The target is the bacterial regulatory protein RecX.

Target sequence: MKKNKDETEKAKKYAFRLLSQRPYTEKELQDKLFKKGYTKIIVDTLQKGLKDLNFINDQEFALSYIETKLSEKPKGRYLLIQELQRKGICREVIEQSLNKLLPKKKESFLAMRLAERKIKEIKSLKKVPTKQRIYLYLRSRGFGEEIIEEVIGKINYATTEQQQIK

Starting minibinder sequence: MSEKEELVEIIEILFKALKRFFEKNPGTLESPFDRIVKKYSDAKGPDDLEEVLEDALYLFLIAFSRYRRRKR

In silico complex, binder last:
């Protein structure tokens, strides 16, 4: 009994030290606690307490994560989904967060800005900004086919120049 | 002064400091603060109050540690 109380207190201290550095998802913190060697009973009990007090909250994590990534070099919804799923956040929470923070109009706008910036970069390197180059770039940033096709259609209209493909 | 009265006094001092800190440094940590305040209002005796104090001290450590990291 005293030994289990000591292990529970150690787990709590370790969890709060991690949380002092940054927010964690439920899965991330759980994985750290298991890797440190704590039992499932200790981890589950501690996690329940942390969730009850909102020291961990996957919905708040997802909203903050998406906000941050969109304010940096933007990512499309599919890359954000993949990253948040890897952190252990359930699909329903991810979809709710994306519907709030990245509606289709905003996603299209961000993809257009990225494409325009990429075109300038390609031209500054004395290369041709072909449709294929822009398509592959936007796909690598996590944008879906509908968004990419819409952006490429508008860029071709706006830029009008097709450099020699060969 | 009783154990309960001492714990209440310490908790209320810490809550005042945390509230002032979050007014100057808004973020997501206000949510756990609100939950700890509710837990305090439901506390029934010294054991409950000790748990509230411990939770509040951990919240302070998190808030201060993240504040220092942002100031780098």
């Amino acid at each position: 009994m005293k030994k289990n109380k000591d292990e529970t207190e150690k787990a709590k201290k370790y969890a709060f030290r991690l949380l002092s550095q940054r927010p964690y998802t439920e899965k991330e913190l759980q994985d750290k606690l298991f890797k440190k060697g704590y039992t499932k009973i200790i981890v589950d009990t501690l996690q329940k307490g942390l969730k009850d007090l909102n020291f961990i909250n996957d919905q708040e994590f997802a909203l903050s994560y998406i906000e941050t990534k969109l304010s940096e070099k933007p990512k499309g919804r599919y890359l954000l989904i993949q990253e948040l799923q890897r952190k252990g956040i359930c699909r329903e929470v991810i979809e709710q967060s994306l519907n709030k923070l990245l509606p289709k109009k905003k996603e299209s706008f961000l993809a257009m800005r990225l494409a325009e910036r990429k075109i300038k970069e390609i031209k500054s390197l004395k290369k041709v900004p072909t449709k294929q180059r822009i398509y592959l770039y936007l796909r690598s940033r996590g944008f879906g086919e509908e968004i990419i096709e819409e952006v490429i259609g508008k860029i071709n209209y706006a830029t009008t120049e097709q450099q020699q493909i060969k | 002064m009783s154990e309960k009265e001492e714990l209440v006094e310490i908790i209320e001092i810490l809550f005042k400091a945390l509230k002032r800190f979050f007014e100057k440094n808004p973020g997501t940590l206000e949510s756990p603060f609100d939950r700890i305040v509710k837990k305090y209002s439901d506390a029934k005796g010294p054991d409950d109050l000790e748990e509230v104090l411990e939770d509040a001290l951990y919240l302070f450590l998190i808030a201060f540690s993240r504040y220092r990291r942002r100031k780098r």

All structures and effects on binding described here are computed predictions, untested by experiment.

The first mutant, L61→H in helix 3 of the binder, is predicted to be damaging. Both side chains only graze target S20, so the local contacts do not explain the result. Elsewhere, binder S31 gains contact with target N54, while binder I36 loses target L53. The starting design remains the reference, the best design so far, on which the next mutant is built and against which it is judged.

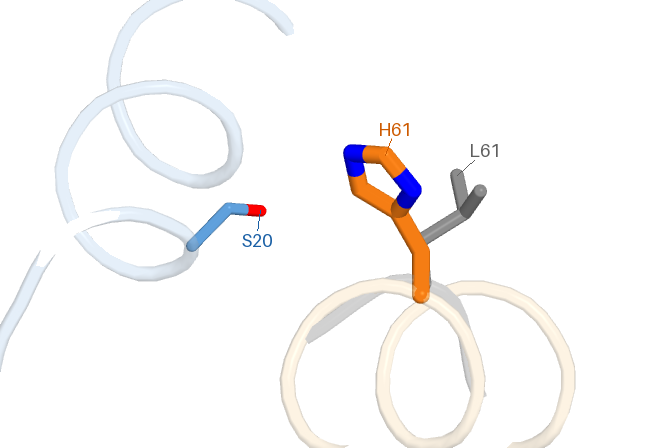
L61→H beside target S20, with the old side chain in gray, the new one in orange and the target in blue. The close-ups each come from a single predicted structure, whose polar contacts are dashed; the text goes by what most predictions agree on, which may be fewer bonds.

Combining R35→L in helix 2 with Y58→G in helix 3 is predicted to be advantageous. Binder R35 hydrogen-bonds to the backbone of target D52 and lies against L53 and N54; leucine keeps only the contact with L53, a natural nonpolar partner. Glycine gives up the tyrosine's packing against target K12 and F16, while binder E51 gains a salt bridge to K12 and binder L61 settles against target S20. Removing bulk may let the helices seat better, though neither mutation can be credited alone. This mutant becomes the reference.

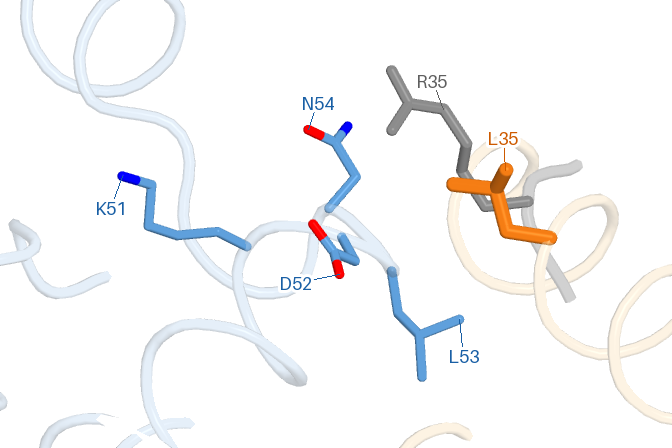
R35→L with target K51, D52, L53 and N54.

The helix 3 mutation E51→I is predicted to be tolerated. Isoleucine cannot keep the salt bridge to target K12, but binder K39 no longer lies close to that like charge, and binder L61 reaches target F16. The bridge may be dispensable, or these changes may offset its loss. The reference keeps E51.

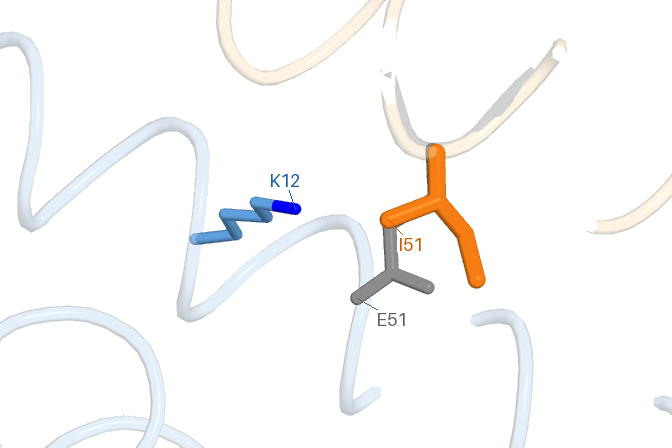
E51→I beside target K12.

In helix 2, P32→I is predicted to be severely damaging. Proline rests against target N54 and F55, whereas isoleucine keeps only F55. The binder shifts, and its I36 loses both L53 and F55 of the target. The β-branched side chain probably fits poorly here and dislodges the neighboring hydrophobic contacts. The mutation is discarded.

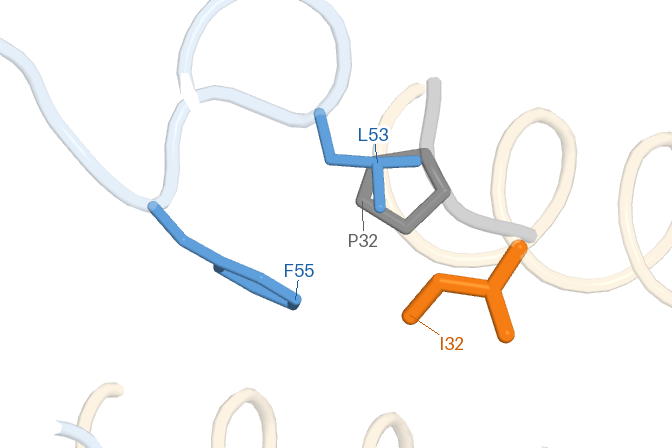
P32→I with target L53 and F55, the old binder laid onto the new pose.

At the same position, P32→N is predicted to be advantageous. Asparagine preserves contact with target F55 and hydrogen-bonds to the backbone of L53 and N54. Neither a proline nor an isoleucine side chain can make such bonds, which plausibly explains the gain. Elsewhere, binder E50 forms a salt bridge with target K5, while binder E51 loses its bridge to K12. N32 enters the reference.

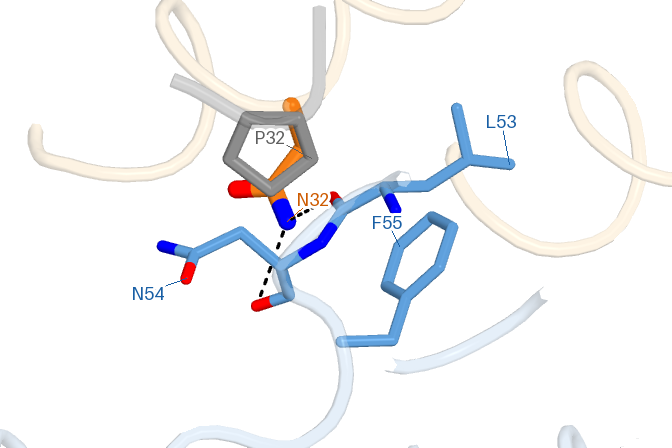
P32→N with target L53, N54 and F55.

The conservative mutation E51→D is predicted to be tolerated. Glutamate now only brushes target K12, and aspartate restores the salt bridge, but binder E54 loses its own bridge to that lysine. One acid seems simply to stand in for another, and the reference is unchanged.

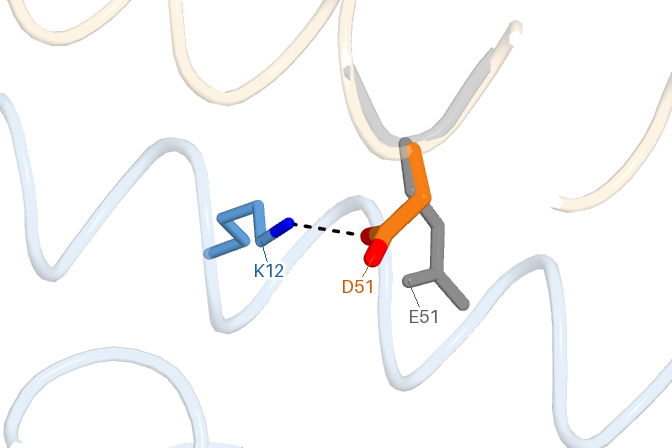
E51→D beside target K12.

A mutant carrying L35→Y in helix 2 and D47→Y, E51→Y and D55→Y in helix 3 is predicted to be severely damaging. Binder Y35 adds contact with target N54, Y51 makes only glancing contacts, and Y55 spreads across a patch that includes target F16, L53 and F55. However, the salt bridges from binder D47 to target K5 and from binder D55 to target K12 disappear, and binder N32 comes away from F55. Added aromatic surface apparently cannot repay these losses, although no single mutation can be blamed. None is kept.

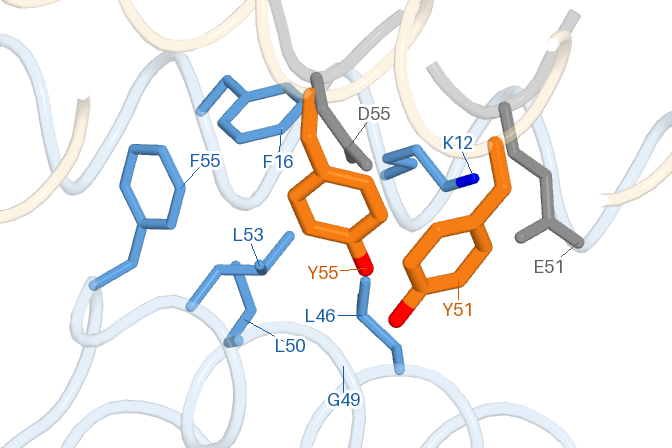
D55→Y and E51→Y among target residues including K12, F16, G49, L50, L53 and F55.

Together, L61→F and R69→A in helix 3 are predicted to be damaging. Phenylalanine retains the leucine's contacts with target F16 and S20 and adds R17, but alanine loses the arginine's hydrogen bond to the S20 backbone. Either that loss or the larger ring could be responsible. The reference stands.

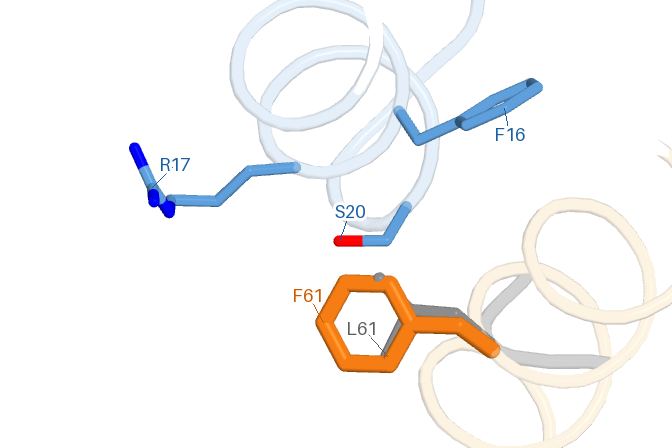
L61→F with target F16, R17 and S20.

For R69→K alone, the prediction is that it is tolerated. Lysine hydrogen-bonds to the backbone of target Q21 instead of S20, and binder S65 takes over the bond to S20. Either long, basic side chain seems able to reach the target backbone here. The reference retains arginine.

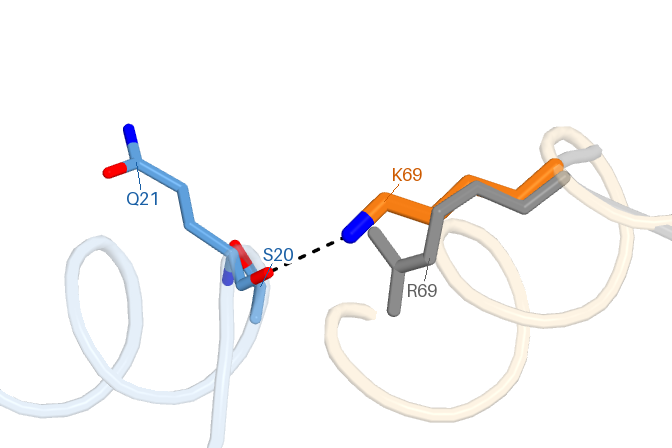
R69→K with target S20 and Q21.

The helix 2 mutation K39→M is predicted to be damaging. It removes a positive charge near target K12 and adds nonpolar contact with target L53, both of which would ordinarily look favorable. Binder E54 does lose its packing against K12, but the contacts offer no clear explanation. K39 stays.

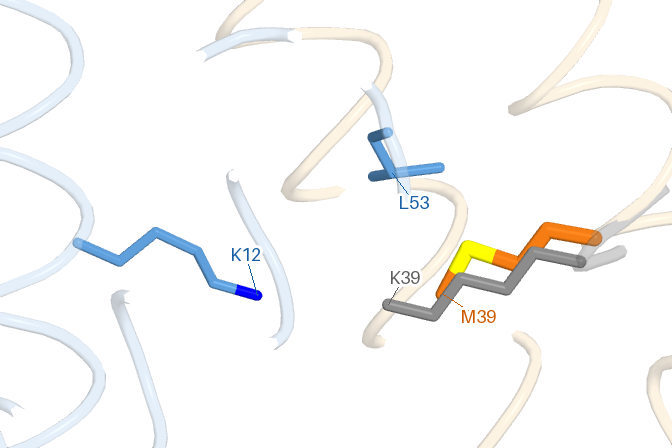
K39→M with target K12 and L53.

Pairing K39→D with L61→N is predicted to be severely damaging. The binder can no longer be placed reliably on the target, so its new contacts are unknown. Asparagine is probably a poor substitute for leucine against target F16 and S20, in keeping with the earlier histidine result, but losing binder K39 may also contribute. Both mutations are dropped.

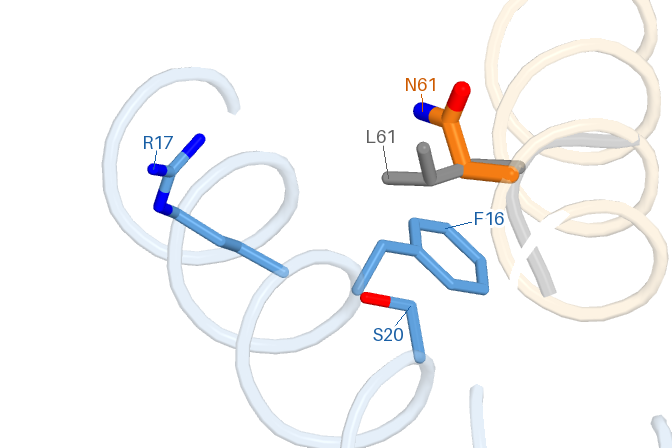
L61→N with target F16, R17 and S20, the mutant laid onto the reference pose.

The combination of L35→Y, E51→I, L59→F and I62→Q is predicted to be highly damaging. Again, no dependable model of the complex emerges. In the reference, helix 3 sets L59 against target F55, and I62 against target F16, L19, S20 and F55. A polar glutamine in this largely hydrophobic patch is a likely culprit, though the new aromatic rings may share the blame. The reference is retained.

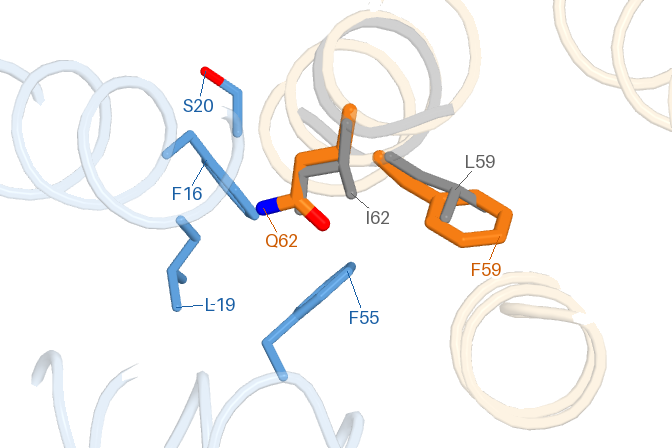
I62→Q and L59→F with target F16, L19, S20 and F55, the mutant laid onto the reference pose.

In helix 2, S31→T is predicted to be tolerated. Serine and threonine both merely skim target N54, and the extra methyl group finds no new partner. The mutation is not carried forward.

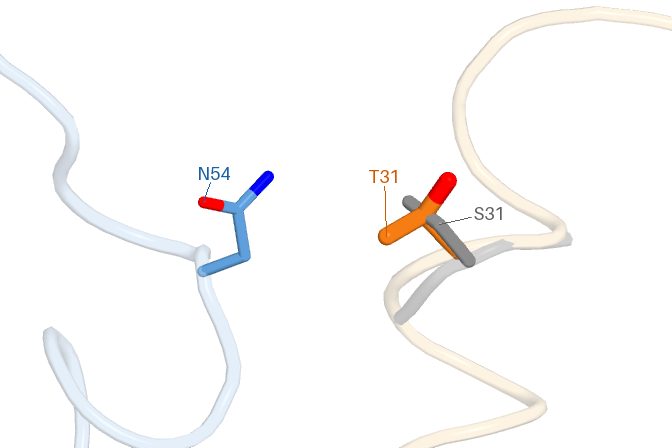
S31→T beside target N54.

The next mutant joins N25→Y in a loop, S31→K in helix 2, and E51→D and E54→L in helix 3, and is predicted to be advantageous. Binder K31 extends along target N54 and forms a salt bridge with target E60. Binder L54 gives up the glutamate's bridge to target K12, but removes a negative charge near target E9 and lies against E9, K12 and K13, whose side chains have nonpolar stems. Binder D51 supplies a bridge to K12 instead, while position 25 has no lasting target contact before or after. Better charge matching is a reasonable explanation, although the contributions cannot be separated, and E51→D alone made little difference. All four mutations enter the reference.

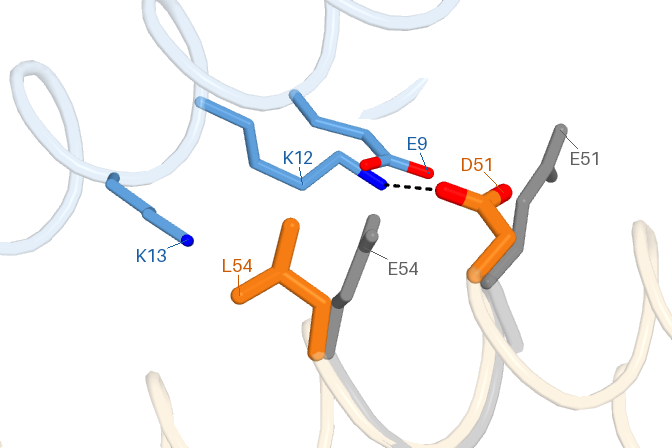
E54→L and E51→D with target E9, K12 and K13.

Introducing K31→R, L35→M, L54→K and L59→F together is predicted to be severely damaging. Binder R31 lacks the lysine's bridge to target E60. Binder K54 pairs with target E9 but forfeits the leucine's packing. Binder M35 and F59 keep their respective partners, target L53 and F55, yet binder I36 loses L53 and binder E50 loses its bridge to target K5. These scattered losses may together outweigh the new ion pair. None of the mutations is adopted.

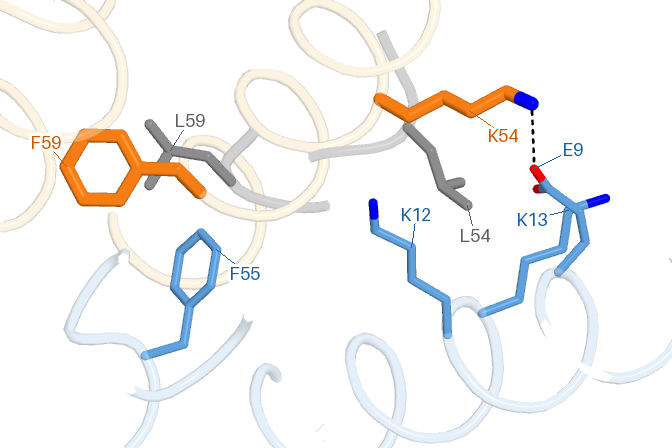
L54→K and L59→F with target E9, K12, K13 and F55.

The helix 3 mutation L49→Y is predicted to be tolerated. Neither side chain makes sustained contact with the target, which probably explains why little changes. The reference keeps leucine.

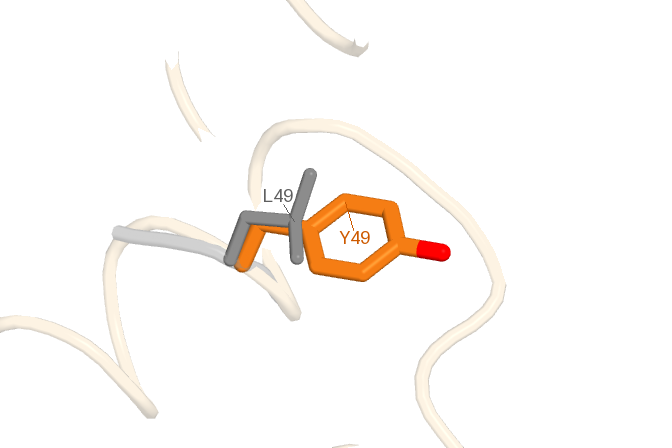
L49→Y, with no target residue near enough to be drawn.

The best design overall carries N25→Y, S31→K, P32→N, R35→L, E51→D, E54→L and Y58→G. Relative to the start, this set is predicted to be strongly advantageous, and the interface is modelled with confidence.

Final sequence: MSEKEELVEIIEILFKALKRFFEKYPGTLEKNFDLIVKKYSDAKGPDDLEDVLLDALGLFLIAFSRYRRRKR

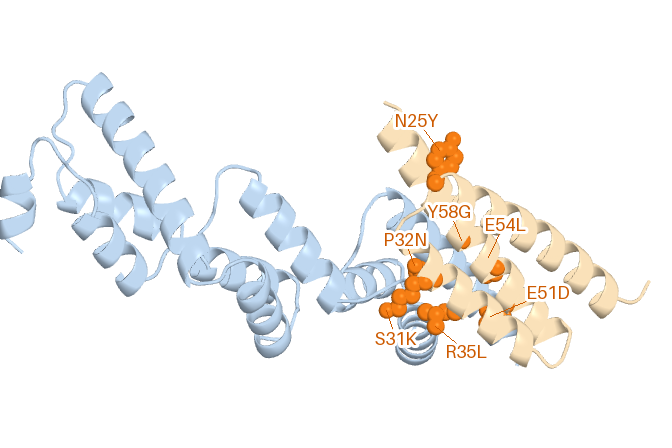
The final complex, with the target in pale blue, the binder in pale orange and the side chains that differ from the start as orange spheres.

The predictions favor a binder that covers target F16, L19, S20, L53 and F55 with aliphatic side chains, here L35, I36, L59, L61 and I62. They also favor hydrogen bonds to the target backbone, from asparagine at binder position 32 and from arginine or lysine at 69. Around this core, acids at binder positions 47, 50 and 55 pair with target K5 and K12, while the acid at 51 appears replaceable. Lysine at binder position 31, leucine at 35 and 54, and glycine at 58 are favored as parts of combinations, and binder K39 is worth keeping despite its like-charged neighbor.

On the binder, the predictions argue against isoleucine at 32, methionine at 39 and histidine at 61. With less certainty about the individual mutations, they also disfavor polar amides at 61 and 62, and tyrosines in place of the acids that face the target's lysines.